Client: Which two proteins are we discussing?

Consultant: The target is the ribosome-associated translation inhibitor RaiA from Acetobacteraceae, possibly one domain of it. The binder is a nanobody, a single antibody domain that reaches its target mainly through three loops, CDR1, CDR2 and CDR3. Both chains are numbered sequentially as shown, not by an antibody scheme.
Target sequence: MQPKPPTDGDAASRIIVSGHQVDVGDALRAHATEQLEALGRKYFDKAEDATCTFSRTGKGGFGCTIRVHSGRGLYFDGEAEHAAAPGAFAQALEHVAKQLRRRKRELREDKPVNPTRDGVL
Starting binder sequence: EVQLQASGGGLVQAGGSLRLSCAASRSISSFLVMGWYRQAPGKQRELVASIFNDGYIYYPDSVKGRFAISRDNAENTVYLQMNSLKPEDTAVYYCNTVTGPSRSFWGQGTQVTVSS

A model of the two together, with the target as the first chain:
């Protein structure tokens, strides 16, 4: 039986940074968490859920997969591979950021009728 | 297209210091992350330092406290100060930059040899 589900609202984002067969380390985990929190504050009016998973590739490099679920039910994924985990994270995060910028631009071009939150994700 | 040129390698005695430079062909102020890597013969290339655009810096434990990465946006250059060098630091050193979600570039290597 799962614990009580989290409440919706302006509460802090739920962000999980993990490694699949990778020891992420405290510094990179903290940095990734801070960056994903900042991303959510920039683009969402409600708390978001995000996961950031680091992995090893079969060729000695690193992968990073980021999944962001907005409080409005929108879903954004980014993944990348790089010779190092920080580089994979930077590329995966930029994939997500580009999707968010594009989606926000599309909502503004559709001219939403809510005048106080034009193009809210 | 970004071109990176690494320099400053050489032969040094154990306990010594070297400073590597990585000059970029364009402004580095918007690059997402720059990093130094090394590869010894028969081993996989490994990260030794990263610096993010926001100033966050990462080091693996093997070099923490001995190596320092820095950047000079005016000179479009990233540096690696290597102190307390050990024979196991012997490798070809490469710099890399991530400029976008699908854009990453490598420089040519510079040899560092640490004699015991």
């Amino acid at each position: 039986m799962q614990p009580k589900p989290p409440t919706d609202g302006d509460a802090a984002s739920r962000i999980i940074v993990s490694g699949h067969q990778v020891d992420v380390g405290d510094a990179l985990r903290a940095h990734a968490t801070e960056q994903l929190e900042a991303l959510g504050r920039k683009y969402f009016d409600k708390a978001e859920d995000a996961t950031c998973t680091f992995s090893r590739t079969g060729k000695g490099g690193f992968g990073c997969t980021i999944r962001v679920h907005s409080g409005r039910g929108l879903y954004f994924d980014g993944e990348a591979e790089h010779a190092a985990a920080p580089g994979a994270f930077a590329q995966a995060l930029e994939h997500v950021a580009k999707q968010l910028r594009r989606r926000k631009r599309e909502l503004r071009e559709d001219k939403p009728v809510n005048p106080t939150r034009d193009g809210v994700l | 297209e970004v071109q990176l040129q690494a320099s400053g390698g050489g032969l040094v005695q154990a306990g010594g210091s070297l400073r590597l430079s990585c000059a970029a062909s364009r402004s580095i102020s918007s690059f997402l992350v720059m990093g130094w890597y090394r590869q010894a013969p028969g081993k996989q290339r490994e990260l030794v330092a990263s610096i993010f655009n926001d100033g966050y810096i990462y080091y693996p434990d093997s070099v923490k406290g001995r190596f320092a990465i820095s950047r000079d946006n005016a000179e479009n250059t990233v540096y690696l100060q290597m102190n307390s060098l050990k024979p196991e630091d012997t490798a070809v050193y490469y710099c890399n930059t991530v400029t976008g979600p699908s854009r990453s570039f490598w420089g040519q290597g510079t040899q560092v040899t640490v004699s015991s």

Client: Where does the binder sit, and how firm is this knowledge?

Consultant: It covers one helix of the target through Ala27, Leu28, His31 and Gln35, a second helix running from Pro86 to Lys98, and His82, Ala83 and Ala84 beside them. CDR2 faces the first helix and Pro86, while CDR3 faces His82 and the second helix from Gln91 onward. Every structure here, and every verdict on binding, is computed; none is a laboratory measurement.

Client: The first round makes Val33Ile/Ile57Lys. Val33, in CDR1, rests against the target's Ala90; Ile57, in CDR2, has no steady contact. Is it true that this pair would leave binding to the target unaffected?

Consultant: No, predicted binding rises, and by a large margin, so both replacements enter the parent sequence. Ile33 now reaches Pro86 and Gly87 as well as Ala90, and the binder's unchanged Tyr58 gains Leu28. The extra greasy bulk of isoleucine probably helps. Lys57 still touches nothing steadily, but the two replacements are not tested apart.

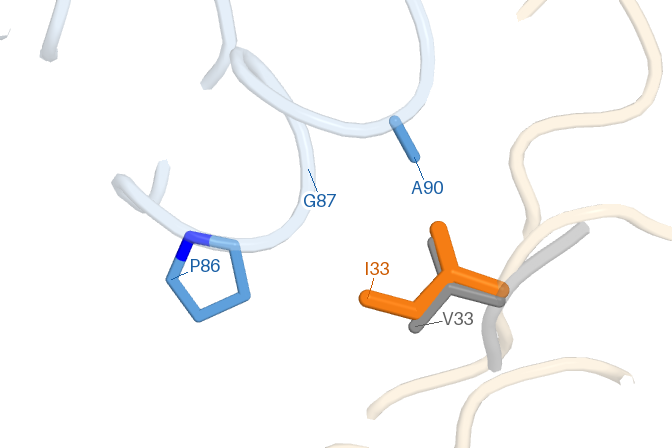
Val33Ile beside the target's Pro86, Gly87 and Ala90, with the old side chain gray, the new one orange and the target's residues blue. Here and below, any dashes link polar atoms that lie close in one sampled model; the description keeps to bonds found in a majority of the models.

Client: Next come Ser50Arg/Tyr58Trp, both in CDR2. Ser50 only grazes the target's Pro86, while Tyr58 lies against Leu28 and Pro86. Would the pair leave the binder binding any differently from the parent sequence?

Consultant: Yes, far more weakly, according to the prediction, so the parent sequence stays. The model finds no placement of this variant it can trust, which leaves no new contacts to read. Both side chains are larger than the ones they replace, so crowding is a plausible cause, though the round cannot say at which position.

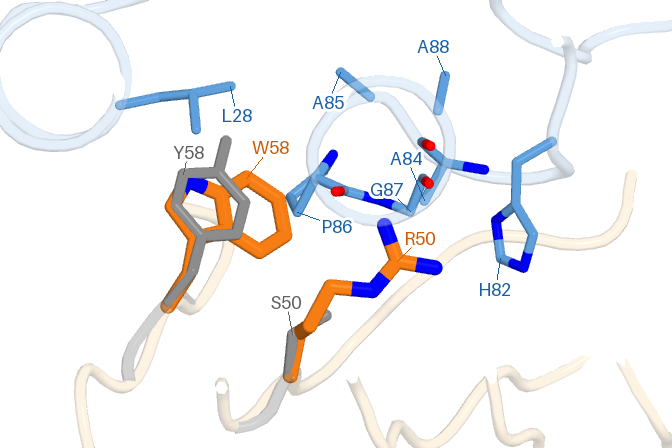
Ser50Arg and Tyr58Trp laid onto the earlier design's pose, near the target's Leu28, Pro86 and Gly87.

Client: This round is Asp54His/Tyr56Ser, again in CDR2. Asp54 hydrogen-bonds to the target's Gln35. Tyr56 rests on His31, and its side chain hydrogen-bonds to the backbone of Ala27. Is the effect on affinity positive, negative or null?

Consultant: Negative, and strongly so, by prediction; neither replacement is kept. No dependable arrangement of the complex emerges. Serine is small and has no ring, so it probably cannot cover His31 as tyrosine does. What histidine does at position 54 stays unresolved.

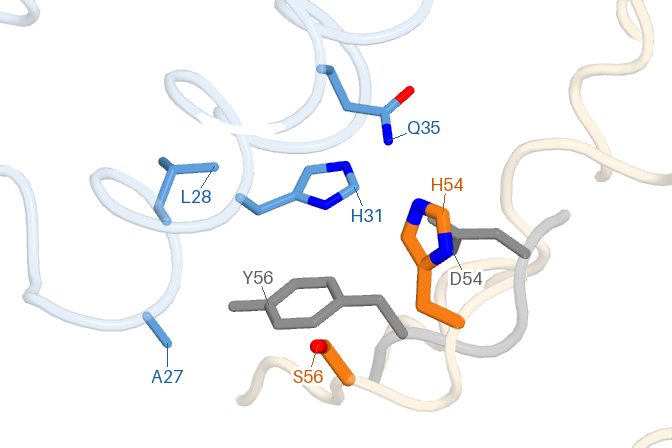
Asp54His and Tyr56Ser beside the target's Ala27, Leu28, His31 and Gln35.

Client: Now Leu32Arg/Tyr56His. Leu32, in CDR1, lies against the target's Glu94, and Tyr56 has the Ala27 and His31 contacts just described. What is the impact on this binder's strength?

Consultant: Predicted binding strength decreases greatly, and the parent sequence is unchanged. Again the modelled complex is too uncertain to give contacts. A positive arginine near a negative glutamate might look attractive on paper, yet the pair fares badly. The contacts don't explain why, and the fault could lie with either replacement.

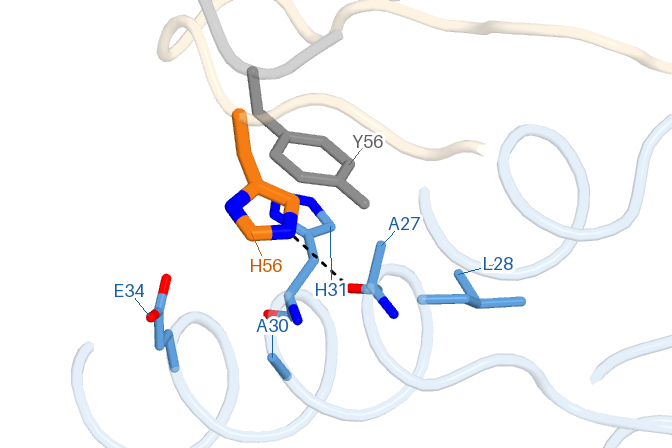
Tyr56His beside the target's Ala27, Leu28, His31 and Glu34.

Client: The same tyrosine changes in Tyr56Ile/Ser102Ala. Ser102, in CDR3, only brushes the target's Gln91 and His95. Hypothetically, would this make the binder worse at binding the target, or better?

Consultant: Much worse, the prediction says, so neither replacement is carried forward. This time the contacts can be read. Ile56 still rests on His31 but loses the hydrogen bond to Ala27. Ala102 settles against Gln91 and Glu94, and its backbone bonds to Gln91. Meanwhile Val98 lets go of His82, and Pro101 loses its backbone bond to Gln91 and its contact with Glu94. The likely cost is this disturbed CDR3, though the share due to each replacement is unknown.

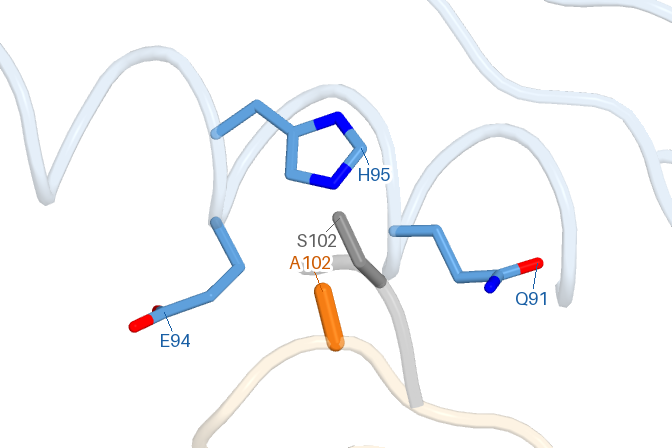
Ser102Ala beside the target's Gln91, Glu94 and His95, with the old binder laid onto the new pose.

Client: Next is Ile33Ala/Tyr58Leu. Ile33 touches the target's Pro86, Gly87 and Ala90, and Tyr58 touches Leu28 and Pro86. Does the pair hurt or help binding to the target?

Consultant: Neither: predicted binding is about the same, and the parent sequence is retained. Ala33 is left with a faint touch on Ala90. Leu58 keeps Leu28 and Pro86 and adds Ala27, while Ser50 moves against Pro86. A plausible reading is that greasy contact gained around position 58 offsets what the smaller alanine gives up.

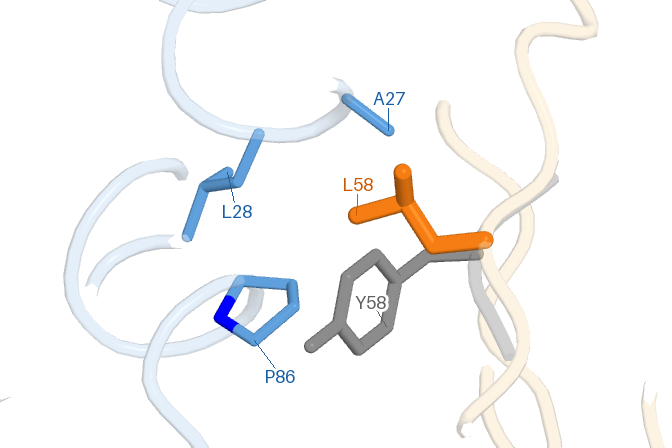
Tyr58Leu beside the target's Ala27, Leu28 and Pro86.

Client: CDR3 is the subject of Asn96Val/Arg103Gln. Asn96 hydrogen-bonds to the target's His82, and Arg103 just reaches Gln91. Is it true that binding would be unaffected?

Consultant: No, predicted binding drops a long way, and both replacements are dropped with it. The model cannot settle on a binding arrangement. Valine's side chain cannot form a hydrogen bond, so losing the link to His82 is a reasonable suspect. Arg103Gln is present too, so the blame isn't settled.

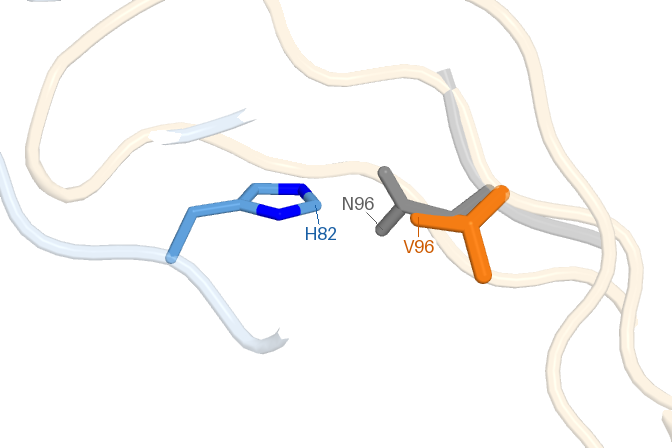
Asn96Val laid onto the earlier design's pose, beside the target's His82.

Client: This round pairs Ile33Ala with Phe52Leu. Ile33 still covers the target's Pro86, Gly87 and Ala90. Phe52, in CDR2, lies against His31 and Pro86. Would the binder bind any differently from the parent sequence?

Consultant: Yes, far more weakly as predicted, so the parent sequence keeps both old residues. No reliable contacts come out of the model. Ile33Ala was tolerated alongside Tyr58Leu, which draws suspicion to Phe52Leu. Leucine lacks the aromatic ring that phenylalanine offers His31 and Pro86. Still, the two losses may only be harmful together.

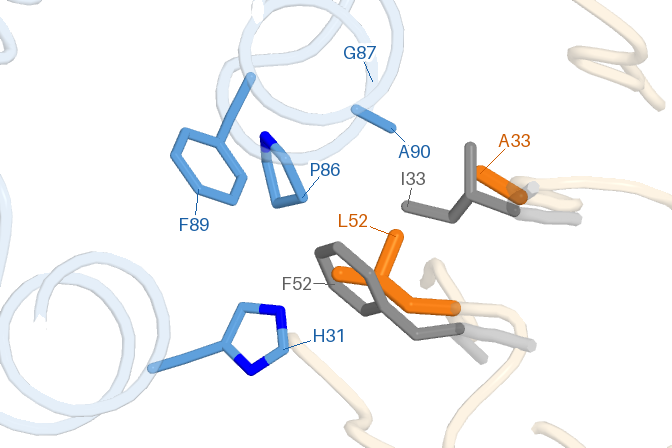
Ile33Ala and Phe52Leu beside the target's His31, Pro86, Gly87 and Ala90.

Client: Back in CDR3, the replacements are Val98Tyr/Pro101Leu. Val98 sits against the target's His82 and Gln91. Pro101 touches Glu94 and His95, and its backbone bonds to Gln91 and His95. Is the effect on affinity positive, negative or null?

Consultant: Negative, with a large predicted loss, and the parent sequence stands. The variant has no well-defined fit on the target. Tyrosine is much bulkier than valine, so crowding against the second helix is a fair guess. The round can't separate that from the loss of proline.

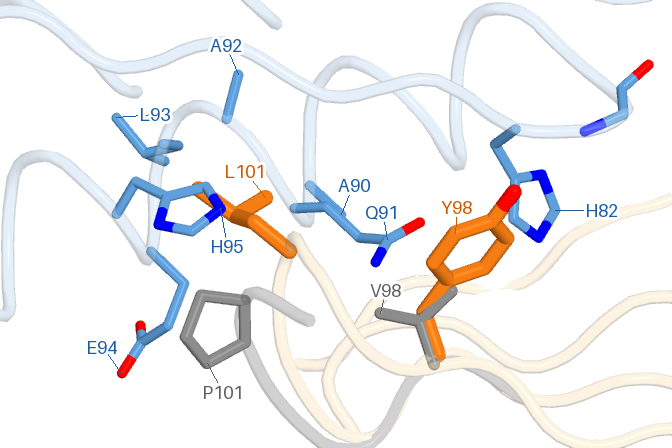
Val98Tyr and Pro101Leu laid onto the earlier design's pose, near the target's His82, Gln91, Glu94 and His95.

Client: Consider Tyr58Gln/Gly100Thr. Tyr58 rests on the target's Leu28 and Pro86, and Gly100, in CDR3, barely meets Gln91 and Glu94. What happens to binding strength?

Consultant: It decreases greatly in the prediction, and neither replacement is adopted. Gln58 keeps Leu28 but loses Pro86, and Thr100 has only a slight touch on Glu94. Ser102 gains hydrogen bonds to Gln91 and a contact with Glu94, while Val98 loses His82 and Pro101 loses Gln91 and Glu94. A polar glutamine probably suits the greasy Leu28 and Pro86 poorly, but the CDR3 shift may matter as much.

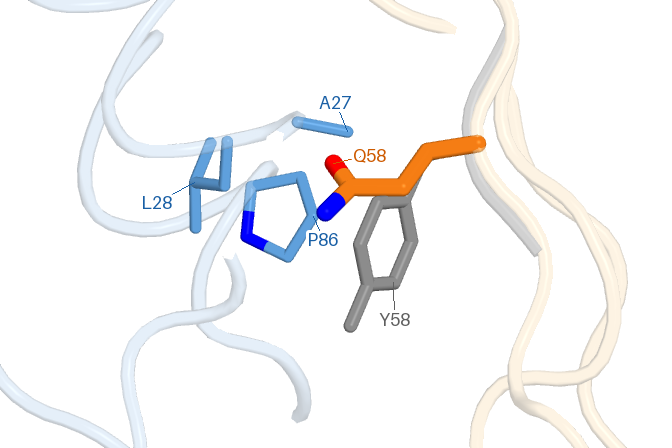
Tyr58Gln beside the target's Ala27, Leu28 and Pro86.

Client: Two CDR3 positions return in Asn96Gly/Val98Ile. Asn96 bonds to the target's His82, and Val98 touches His82 and Gln91. Hypothetically, does this make the binder better or worse?

Consultant: Much worse, in the model's estimate, so the parent sequence holds. The predicted complex is again too unsure to interpret. Glycine has no side chain with which to bond to His82, and that loss probably contributes. Isoleucine is only slightly larger than valine, and its own effect can't be isolated here.

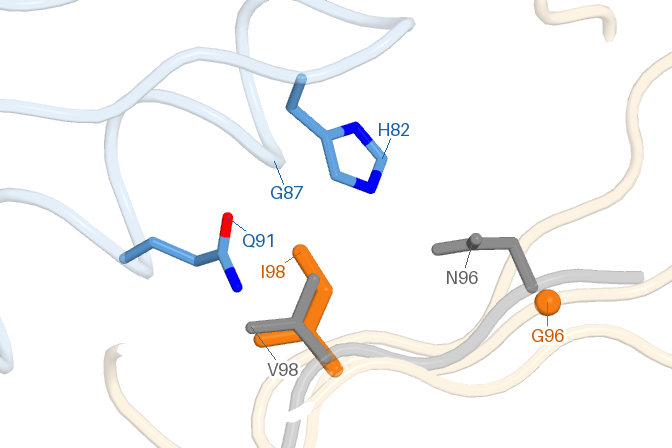
Asn96Gly and Val98Ile beside the target's His82, Gly87 and Gln91.

Client: Asp54Ser/Tyr58Ser puts serine at two CDR2 positions. Asp54 holds the target's Gln35 by a hydrogen bond, and Tyr58 covers Leu28 and Pro86. Does this hurt or help?

Consultant: It hurts, and the predicted loss is large; both old residues remain. Ser54 only skims His31 and Gln35, with no hydrogen bond, and Ser58 has no steady contact at all. Serine is probably too small and polar to replace tyrosine over Leu28 and Pro86. The weakening at position 54 may add to the damage.

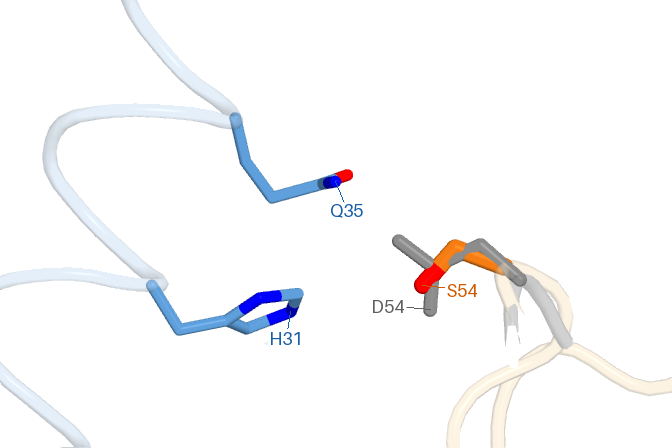
Asp54Ser beside the target's His31 and Gln35.

Client: Now Asp54Thr/Tyr56Phe. Asp54 has its hydrogen bond to the target's Gln35; Tyr56 has His31 and the bond to Ala27's backbone. Is it true that binding would be unaffected?

Consultant: No, predicted binding rises, plainly though not hugely, and both replacements join the parent sequence. Thr54 gives up Gln35 and rests on His31. Phe56 gives up its hydrogen bond but now lies against Ala27, Leu28 and His31. The likely gain is greasy, aromatic contact at position 56, although threonine's part isn't tested separately.

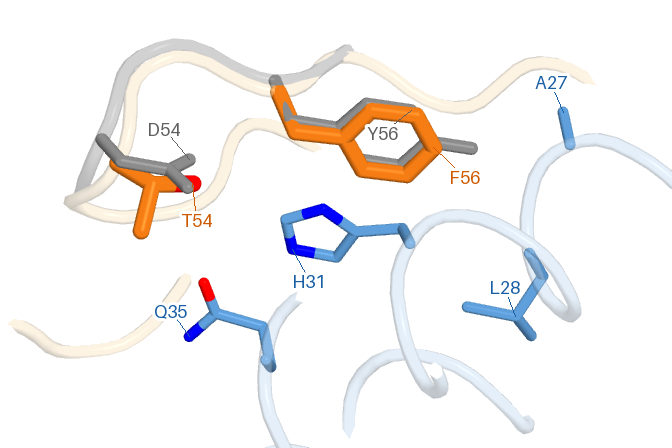
Asp54Thr and Tyr56Phe beside the target's Ala27, Leu28, His31 and Gln35.

Client: From that new parent sequence comes Val98Ala/Pro101Leu. Val98 touches the target's His82 and Gln91. Pro101 touches Glu94, His95 and Lys98, with backbone bonds to Gln91 and His95. Does the binder bind any differently?

Consultant: Yes, far more weakly by prediction, so CDR3 stays as it was. Ala98 keeps Gln91 but no longer reaches His82, and Leu101 retains just a faint touch on Lys98. Leu32 gains Ala90 and Gln91, and Phe52 gains Ala90, while Thr54 loses His31. The new contacts evidently don't make up for the loss of Pro101's anchoring and Val98's reach, though their separate costs are unknown.

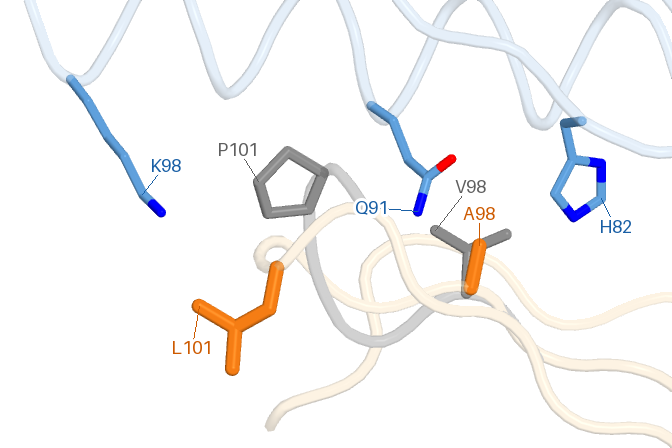
Val98Ala and Pro101Leu near the target's His82, Gln91 and Lys98, with the old binder laid onto the new pose.

Client: Next, Phe56Asp/Ser104Thr. Phe56 covers the target's Ala27, Leu28 and His31, and Ser104, at the end of CDR3, only brushes His82. Is the effect on affinity positive, negative or null?

Consultant: Negative, and heavily so in the prediction; the parent sequence keeps Phe56 and Ser104. No binding arrangement can be relied on. A charged aspartate is a poor match for greasy Ala27 and Leu28, which probably accounts for much of the loss. Ser104Thr can't be cleared on this evidence.

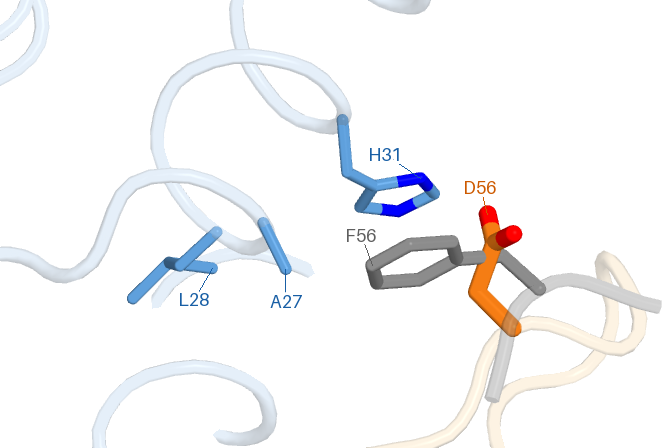
Phe56Asp beside the target's Ala27, Leu28 and His31.

Client: Thr54Asp/Tyr58Ile restores the original aspartate and changes its neighbor in CDR2. Thr54 rests on the target's His31, and Tyr58 on Leu28 and Pro86. What is the impact on binding strength?

Consultant: Predicted binding strength increases, again plainly, and both replacements are carried forward. Asp54 recovers the hydrogen bond to Gln35. Ile58 touches the same Leu28 and Pro86 as tyrosine did. A compact, greasy side chain seems to suit position 58, and the regained bond may help too; the round doesn't divide the credit.

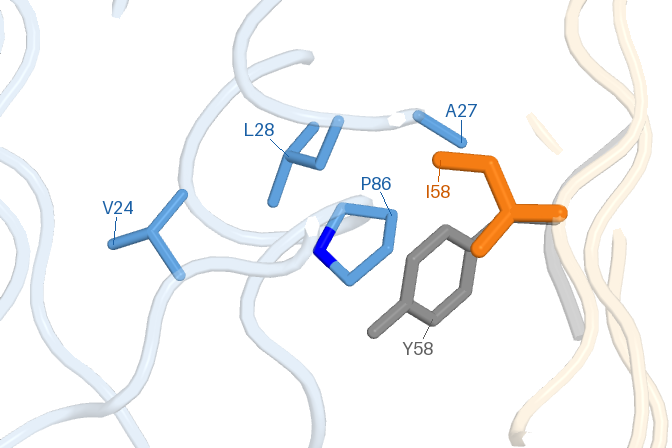
Tyr58Ile beside the target's Val24, Ala27, Leu28 and Pro86.

Client: Starting from there, what about Asp54Pro/Val98Phe? Asp54 bonds to the target's Gln35, and Val98 sits against His82 and Gln91. Is the binder better or worse for it?

Consultant: Much worse, as predicted, and neither replacement is kept. The model offers no pose worth reading. Proline's side chain cannot hydrogen-bond to Gln35, and phenylalanine is far larger than valine. Crowding at position 98 is one likely cause, but the two effects remain tangled.

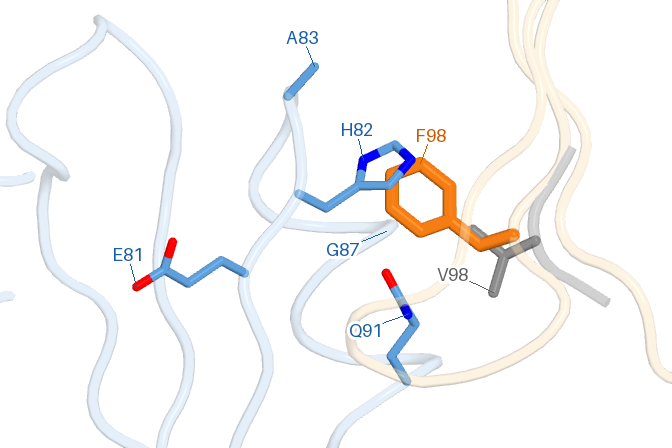
Val98Phe laid onto the earlier design's pose, near the target's His82, Ala83, Gly87 and Gln91.

Client: Asp54Thr returns, now with Phe56Val. Asp54 bonds to the target's Gln35, and Phe56 covers Ala27 and His31. Does the pair hurt or help?

Consultant: Neither; predicted binding is about the same, so the parent sequence remains in place. Thr54 and Val56 both rest on His31. Ser50 gains Pro86, Phe52 gains Leu28 and Ile58 gains Ala27, while Ser104 loses a hydrogen bond to His82. The new greasy contacts probably balance what is lost.

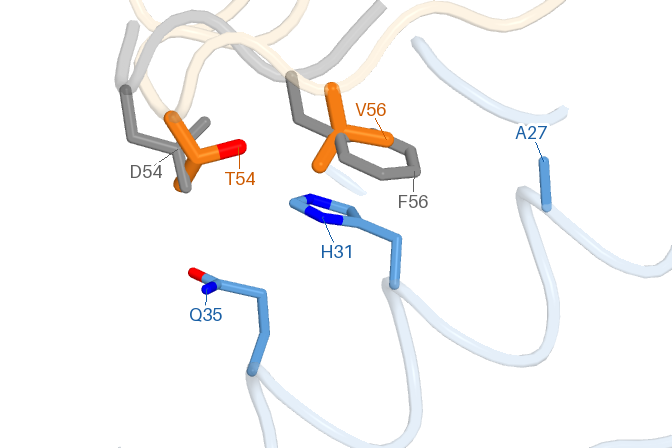
Asp54Thr and Phe56Val beside the target's Ala27, His31 and Gln35.

Client: And Leu32Gly/Pro101Ser? Leu32 lies against the target's Glu94. Pro101 touches Glu94, His95 and Lys98, and its backbone bonds to Gln91 and His95. Is it true that binding is unaffected?

Consultant: No, predicted binding drops sharply, and the parent sequence is left as it was. Gly32 touches nothing steadily, and Ser101 merely grazes Lys98. Tyr37 gains His82, and Ser102 gains Glu94 and a backbone bond to Gln91, but Val98 and Ser104 both lose His82. Glycine has no side chain to cover Glu94, which probably adds to the loss of the Pro101 contacts.

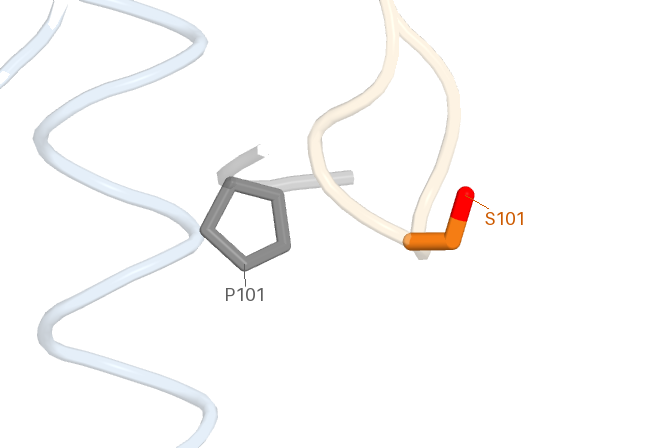
Pro101Ser with the old binder laid onto the new pose, where no target residue is close enough to be drawn.

Client: Which sequence is the overall best?

Consultant: The one set by Thr54Asp/Tyr58Ile. Relative to the start it carries Val33Ile, Tyr56Phe, Ile57Lys and Tyr58Ile, with Asp54 back in place, and it is predicted to bind far better than the starting design.
Final binder sequence: EVQLQASGGGLVQAGGSLRLSCAASRSISSFLIMGWYRQAPGKQRELVASIFNDGFKIYPDSVKGRFAISRDNAENTVYLQMNSLKPEDTAVYYCNTVTGPSRSFWGQGTQVTVSS

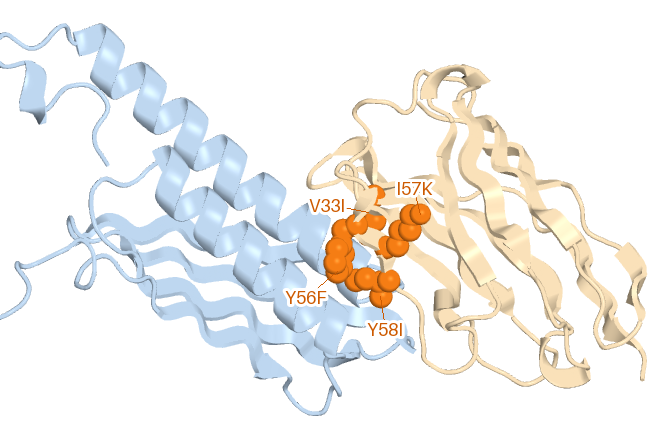
The whole final complex, with the target pale blue, the binder pale orange and the side chains that differ from the start shown as orange spheres.

Client: What does this target want from a binder?

Consultant: The predictions favor a greasy CDR2 against the first helix and Pro86. Position 56 does best with phenylalanine over Ala27 and His31. Valine holds level alongside Asp54Thr, whereas serine, histidine and aspartate all sit in much weaker pairs. Isoleucine does too, so greasiness alone is no guarantee. Position 58 favors isoleucine, with leucine tolerated in its one pairing; glutamine, serine and tryptophan appear only in losing pairs. Phe52 is best kept.

At position 54, aspartate reaches Gln35, but threonine can also serve, so that hydrogen bond looks useful rather than essential. In CDR1, isoleucine at 33 is favored over Pro86, Gly87 and Ala90, though alanine is tolerated in one pairing. Leu32 is worth keeping near Glu94.

CDR3 calls for restraint. Asn96 supplies a hydrogen bond to His82, Val98 fits between His82 and Gln91, and Pro101 anchors the loop along Gln91, Glu94, His95 and Lys98. Every replacement tried at these three positions belongs to a pair predicted to bind far more weakly, whether the new side chain is larger or smaller. Because the replacements come in pairs, the blame at any single position stays provisional. The cautious course is to leave those three alone, avoid charged or small polar residues at 56 and polar ones at 58, and look for gains in greasy contact from CDR1 and CDR2.